Target, a DUF493 domain-containing protein from Flavobacteriales: MEEFEGLKVQLEQTDFPQVYFFKFIVPNKNDNVARVSALYSSDTQVQMKPSSSGKFISMSAKQVMLSADEIISIYKKASAIEGIISL

Starting antibody Fv: VH: EVKLEESGGGLVQPGGSMKLSCAASGFSFSHNPMDWVRQSPEKGLEWVAEIDDEADNYAIHYAESVKGRFTVSRDDSKSSVYLQMNSLRAEDTGIYYCSGAEFFYWGQGTLVTVSA VL: QVVLTQSPGIMSASPGEKVTITCSASSSVNYIYWFQQKPGTSPKLWIYSTDDRTSGVPARFRGSGSGTSYSLTISRMEAEDAATYYCQQYSNNIWTFGGGTKLEIK

The site includes the target's hydrophobic I25, F56, I85 and L87, several lysines, and a serine loop at S51 to S53. Antibody residues are marked heavy or light and numbered sequentially along each chain; unmarked residues are the target's. All structures and binding outcomes here are predictions, with no experimental measurements behind them.

## Variant 1

Problem: Heavy F104 lies against I25, I85 and L87, and light D52 forms salt bridges with K23 and K49. How does heavy F104Y + light D52E rate for binding?

Solution: Harmful, by prediction. The tyrosine keeps its neighbours, while the glutamate trades K23 for a hydrogen bond to S58. Either the lost bridge or a hydroxyl in greasy surroundings could be responsible.

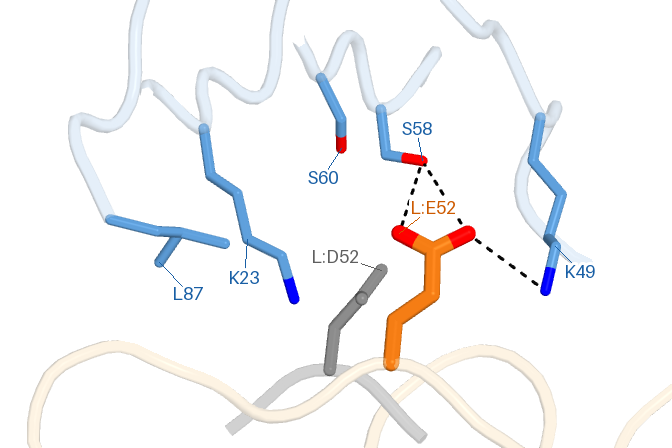
Light D52E near K23, K49 and S58, with the old side chain gray, the new orange and target residues blue. The close-ups each come from a single predicted structure, whose polar contacts are dashed; the text goes by what most predictions agree on, which may be fewer bonds.

## Variant 2

Problem: Light Y48, a framework residue, contacts I25, and light Y90 contacts S52 and S53. Does light Y48W + Y90I bind less well than the parent sequence?

Solution: Yes, it is predicted to. The tryptophan adds contacts from S51 to S58 and the isoleucine retains both serines, so contacts alone don't explain the decline.

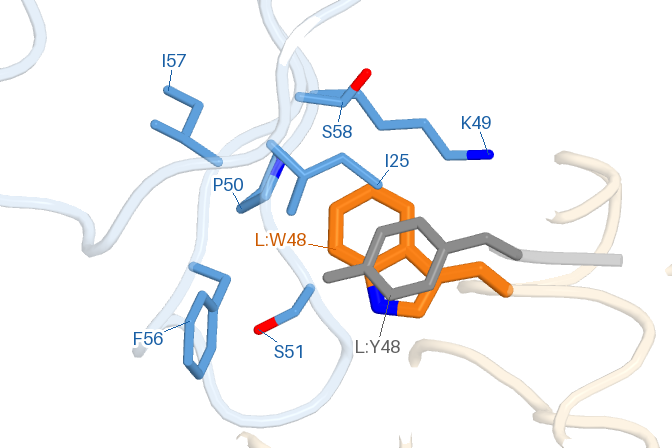
Light Y48W with I25, S51, F56 and S58.

## Variant 3

Problem: Heavy D53 grazes K29, heavy Y105 grazes I85, and heavy F104 covers the hydrophobic patch. What does heavy D53F + F104S + Y105F do to the complex's strength?

Solution: It greatly weakens it in the model, leaving no reliable pose. Losing the ring at heavy 104 is a plausible cause.

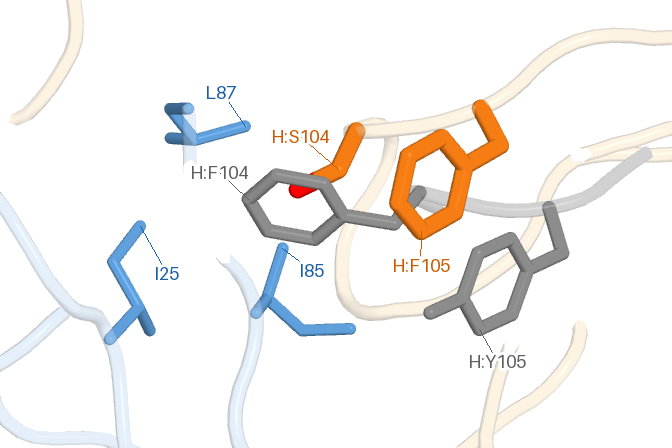
Heavy F104S + Y105F with I25, I85 and L87.

## Variant 4

Problem: Heavy S28 hydrogen-bonds to E82, and light T54 brushes L87. How does heavy S28R + light T54L rate?

Solution: Neutral, by prediction. The arginine forms a salt bridge with E82, but heavy P33 loses F56, perhaps offsetting it.

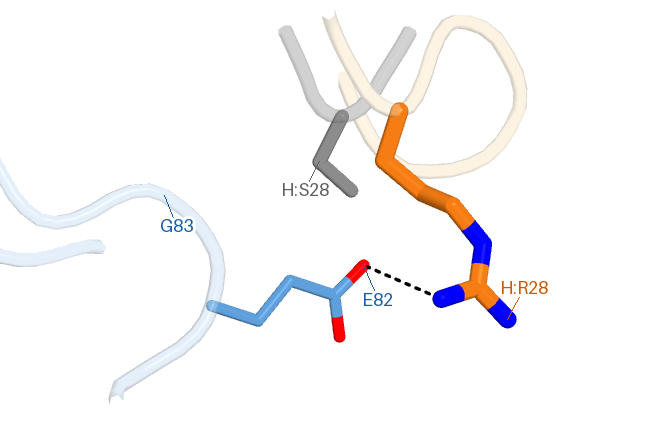
Heavy S28R with E82 and G83.

## Variant 5

Problem: Heavy A55 skims K29, light Y33 hydrogen-bonds to the S52 backbone, and light Y48 meets I25. Does heavy A55G + light Y33H + light Y48Q bind less well?

Solution: Yes, far less well in the model, with no dependable pose. Replacing two contacting tyrosines with smaller polar residues may remove too much packing.

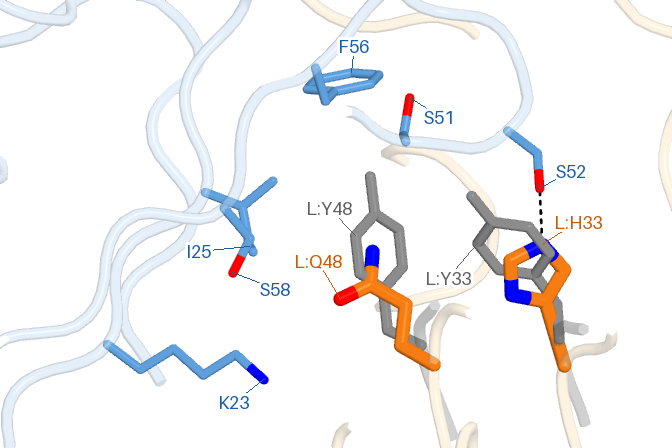
Light Y33H + Y48Q with I25, S51 and S52.

## Variant 6

Problem: Light R53 and light S55 only brush L87. What does light R53Q + S55W do to the complex?

Solution: It strengthens the predicted complex and becomes the parent sequence. The tryptophan lies against I85 and L87 and hydrogen-bonds to the S86 backbone, probably extending the hydrophobic interface. The glutamine makes little contact, though dropping a positive charge near K23 could help.

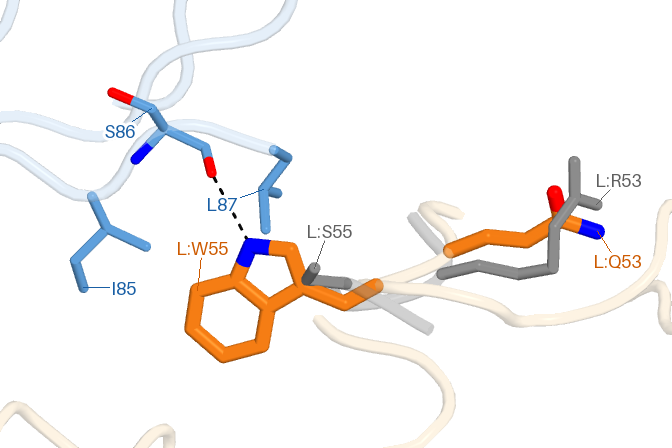
Light R53Q + S55W with I85, S86 and L87.

## Variant 7

Problem: Heavy P33 rests on F56. Light Y48 now contacts K23, I25, S58 and L87, hydrogen-bonding to S58. How does heavy P33W + light Y48N rate?

Solution: Very harmful, by prediction. The new tryptophan meets K55 instead of F56, and the asparagine hardly reaches I25. Heavy F104 and light W55 also lose contacts, suggesting the hydrophobic cluster loosens.

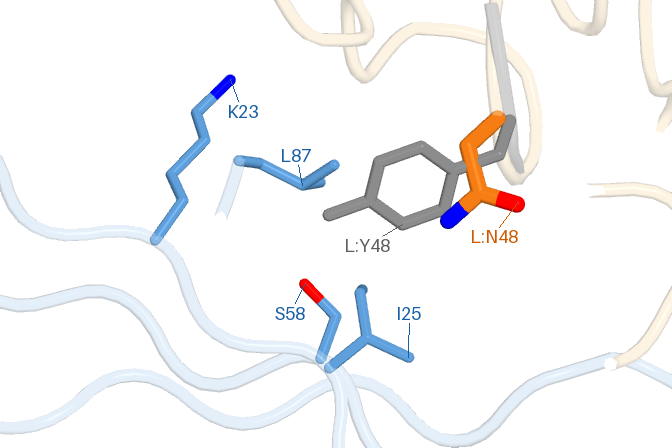
Light Y48N with K23, I25, S58 and L87.

## Variant 8

Problem: Heavy S28 still bonds to E82, and light T54 grazes L87. Does heavy S28N + light T54S bind less well?

Solution: Yes, according to the model. The asparagine touches E82 without the hydrogen bond, and the serine has no lasting contact. Either loss may matter.

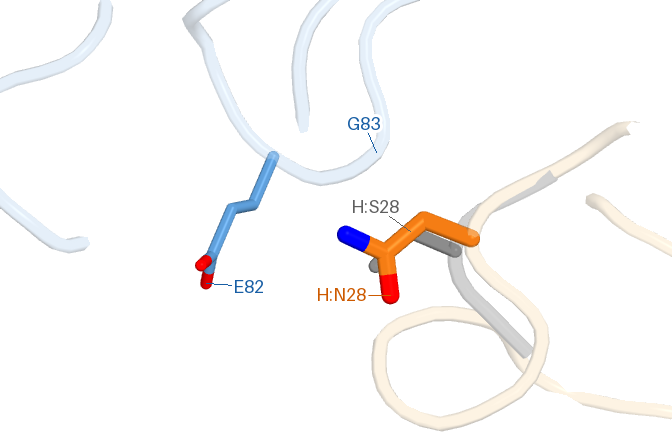
Heavy S28N with E82 and G83.

## Variant 9

Problem: Heavy D56 skims K55, and light Y48 spans K23, I25, S58 and L87. What does heavy D56T + light Y48L do to the complex?

Solution: It sharply weakens predicted binding. The threonine loses contact, the leucine only grazes I25, and light W55 slips off I85 and S86. Leucine, though hydrophobic, seems to lack tyrosine's reach.

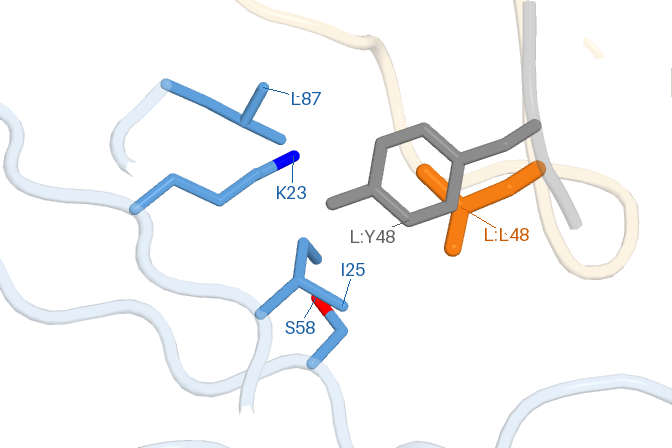
Light Y48L with K23, I25, S58 and L87.

## Variant 10

Problem: Heavy E102 bonds to S53 and contacts F56, light Y48 covers I25 and its neighbours, and light D52 pairs with K23 and K49. How does heavy E102Y + light Y48D + light D52I rate?

Solution: Very harmful, by prediction, and no credible pose emerges. Removing two acids from polar partners while putting one beside hydrophobic residues probably mismatches the surface.

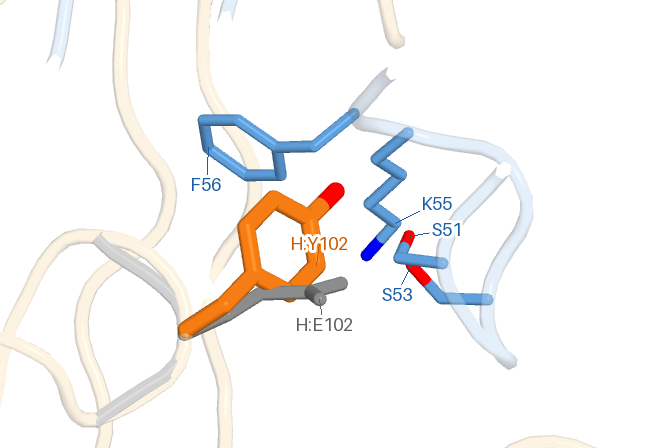
Heavy E102Y, laid onto the earlier design's pose, with S51, S53 and F56.

## Variant 11

Problem: Heavy P33 meets F56, heavy Y105 grazes I85, and light Y90 meets S52 and S53. Does heavy P33R + heavy Y105L + light Y90L bind less well?

Solution: Yes, much less well in the model. All three keep their partners, but heavy E50 loses its bridge to K55, and light W55 loses I85. An arginine near K55 may upset the charge pairing.

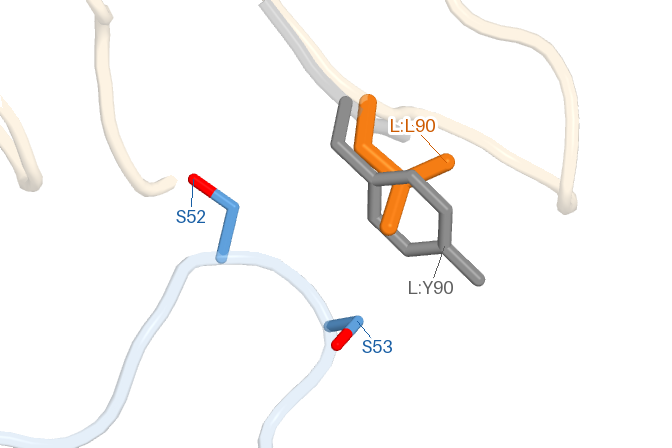
Light Y90L with S52 and S53.

## Variant 12

Problem: Heavy S28 bonds to E82, heavy N32 brushes F56 and G83, and light N30 has no stable contact. What does heavy S28D + heavy N32H + light N30K do to the complex?

Solution: It strengthens predicted binding, and all three mutations carry forward. The aspartate and histidine both hydrogen-bond to the G83 backbone, and the histidine also nestles against F56 and I85. The lysine only skims P50 to S52, so the heavy pair is the likelier source of the gain.

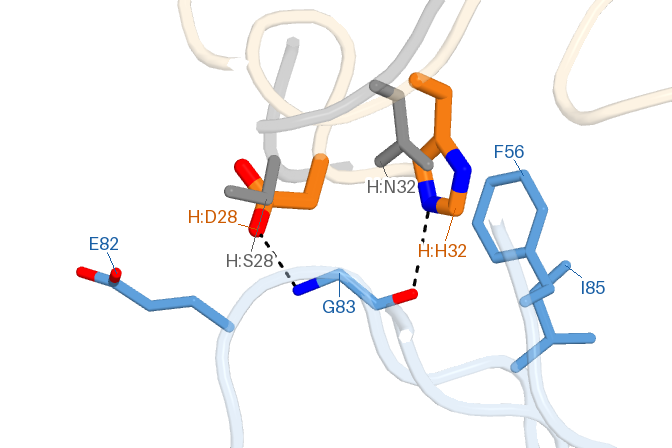
Heavy S28D + N32H with F56, E82, G83 and I85.

## Variant 13

Problem: Heavy H31 lies against E82, and heavy A101 grazes I85. How does heavy H31F + A101G rate?

Solution: Beneficial, by prediction, giving a new parent sequence. Direct contacts change little, but heavy D28 gains E82, heavy E102 bonds to S51, and heavy Y105 settles onto I85. Glycine may let the CDR-H3 loop sit more snugly, though neither mutation is tested alone.

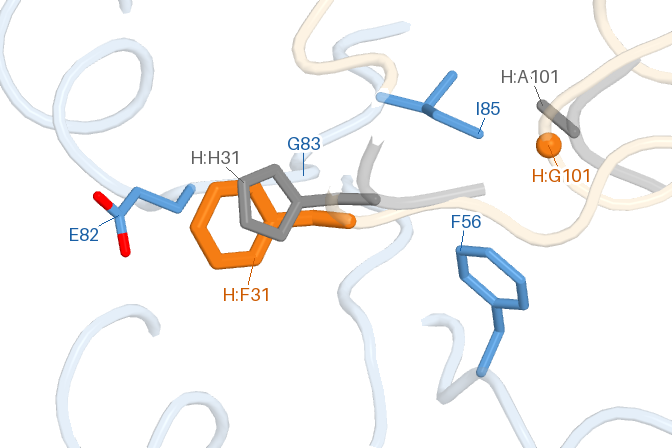
Heavy H31F + A101G with F56, E82 and I85.

## Variant 14

Problem: Heavy G101 brushes F56 and I85, light Y31 contacts K49, S51 and S52, and light Y48 contacts I25, S58 and L87. Does heavy G101S + light Y31W + light Y48I bind less well?

Solution: Yes, far less well in the model. The new tryptophan adds a bond to the P50 backbone, but the isoleucine hardly reaches its partners. Heavy H32 and light W55 lose their backbone hydrogen bonds, suggesting a poorer fit across both chains.

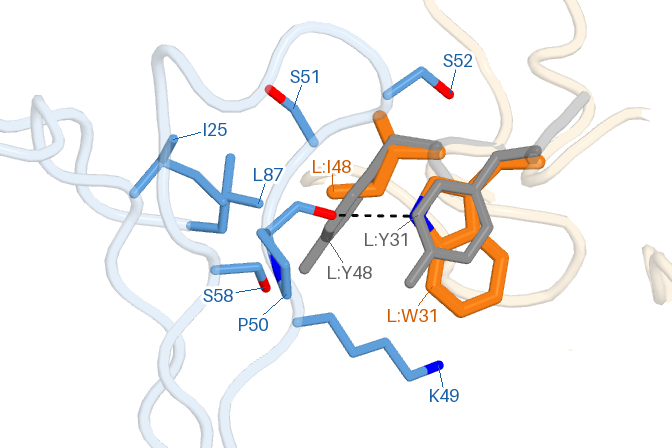
Light Y31W + Y48I with I25, K49, P50, S58 and L87.

## Variant 15

Problem: Heavy F104 spans I25, I85 and L87, and heavy Y105 rests on I85. What does heavy F104I + Y105W do to the complex?

Solution: It greatly weakens predicted binding. Both new residues contact only I85, and light W55 loses I85 and S86. Isoleucine appears too short to span the patch.

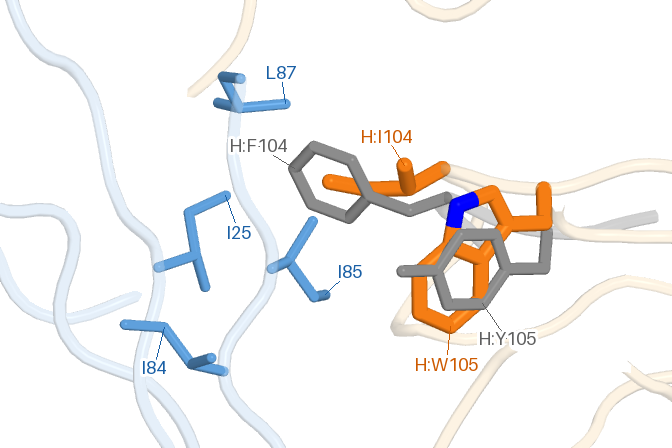
Heavy F104I + Y105W with I25, I85 and L87.

## Variant 16

Problem: Heavy F31 meets E82, heavy D52 pairs with K55, and light Y48 meets I25, S58 and L87. How does heavy F31P + heavy D52E + light Y48N rate?

Solution: Harmful, by prediction. The E82 contact and K55 bridge survive, while the asparagine only grazes I25, making the missing tyrosine the main suspect.

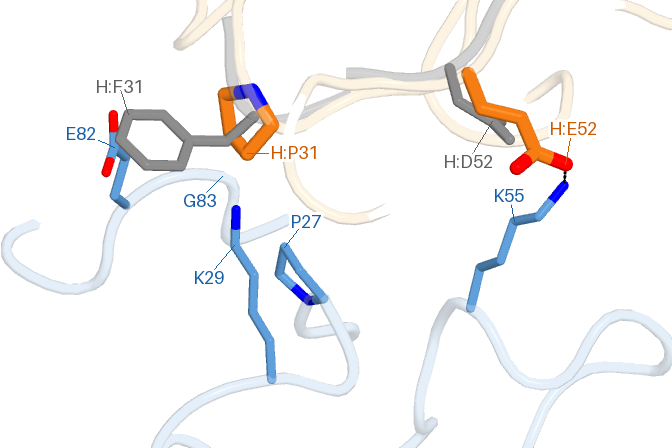
Heavy F31P + D52E with K55 and E82.

## Variant 17

Problem: Heavy Y105 rests on I85, and light Y48 on I25, S58 and L87. Does heavy Y105L + light Y48L bind less well?

Solution: Yes, much less well in the model. Both leucines nearly or wholly lose the target, and light D52 switches from K49 to K23. Shorter side chains probably leave the patch underfilled.

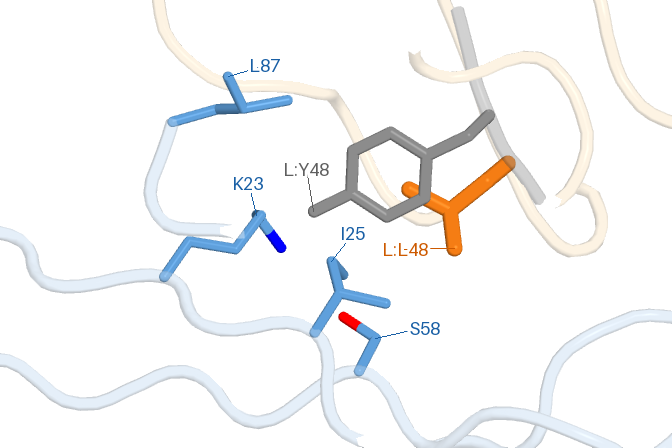
Light Y48L with I25, S58 and L87.

## What the target wants

Variant 13 is the best design, with a confidently modelled interface and far better predicted binding than the start. It carries heavy S28D + H31F + N32H + A101G and light N30K + R53Q + S55W.

Final sequence: VH: EVKLEESGGGLVQPGGSMKLSCAASGFDFSFHPMDWVRQSPEKGLEWVAEIDDEADNYAIHYAESVKGRFTVSRDDSKSSVYLQMNSLRAEDTGIYYCSGGEFFYWGQGTLVTVSA VL: QVVLTQSPGIMSASPGEKVTITCSASSSVKYIYWFQQKPGTSPKLWIYSTDDQTWGVPARFRGSGSGTSYSLTISRMEAEDAATYYCQQYSNNIWTFGGGTKLEIK

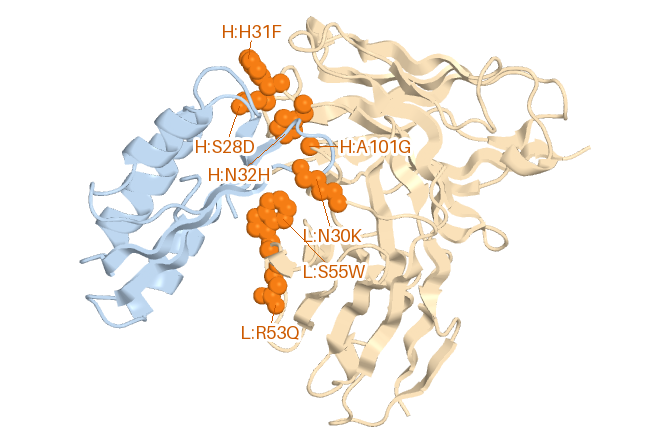
The final complex, with the target pale blue, the binder pale orange and mutated side chains as orange spheres.

The predictions favor aromatic cover for I25, I85 and L87, supplied by heavy F104, heavy Y105, light Y48 and light W55. Around it, they favor acids facing lysines: heavy E50 and D52 at K55, heavy D53 at K29, and light D51 and D52 at K49. Heavy D28 and H32 hydrogen-bond to the G83 backbone, heavy P33 and H32 rest on F56, and heavy E102 joins light Y31, Y33 and Y90 in holding the serine loop.

They argue against replacing light Y48 or heavy F104, or enlarging heavy P33. Every such variant fares worse, although each also carries other mutations. The gains come where contacts are marginal, while the established aromatic and acidic anchors stay in place.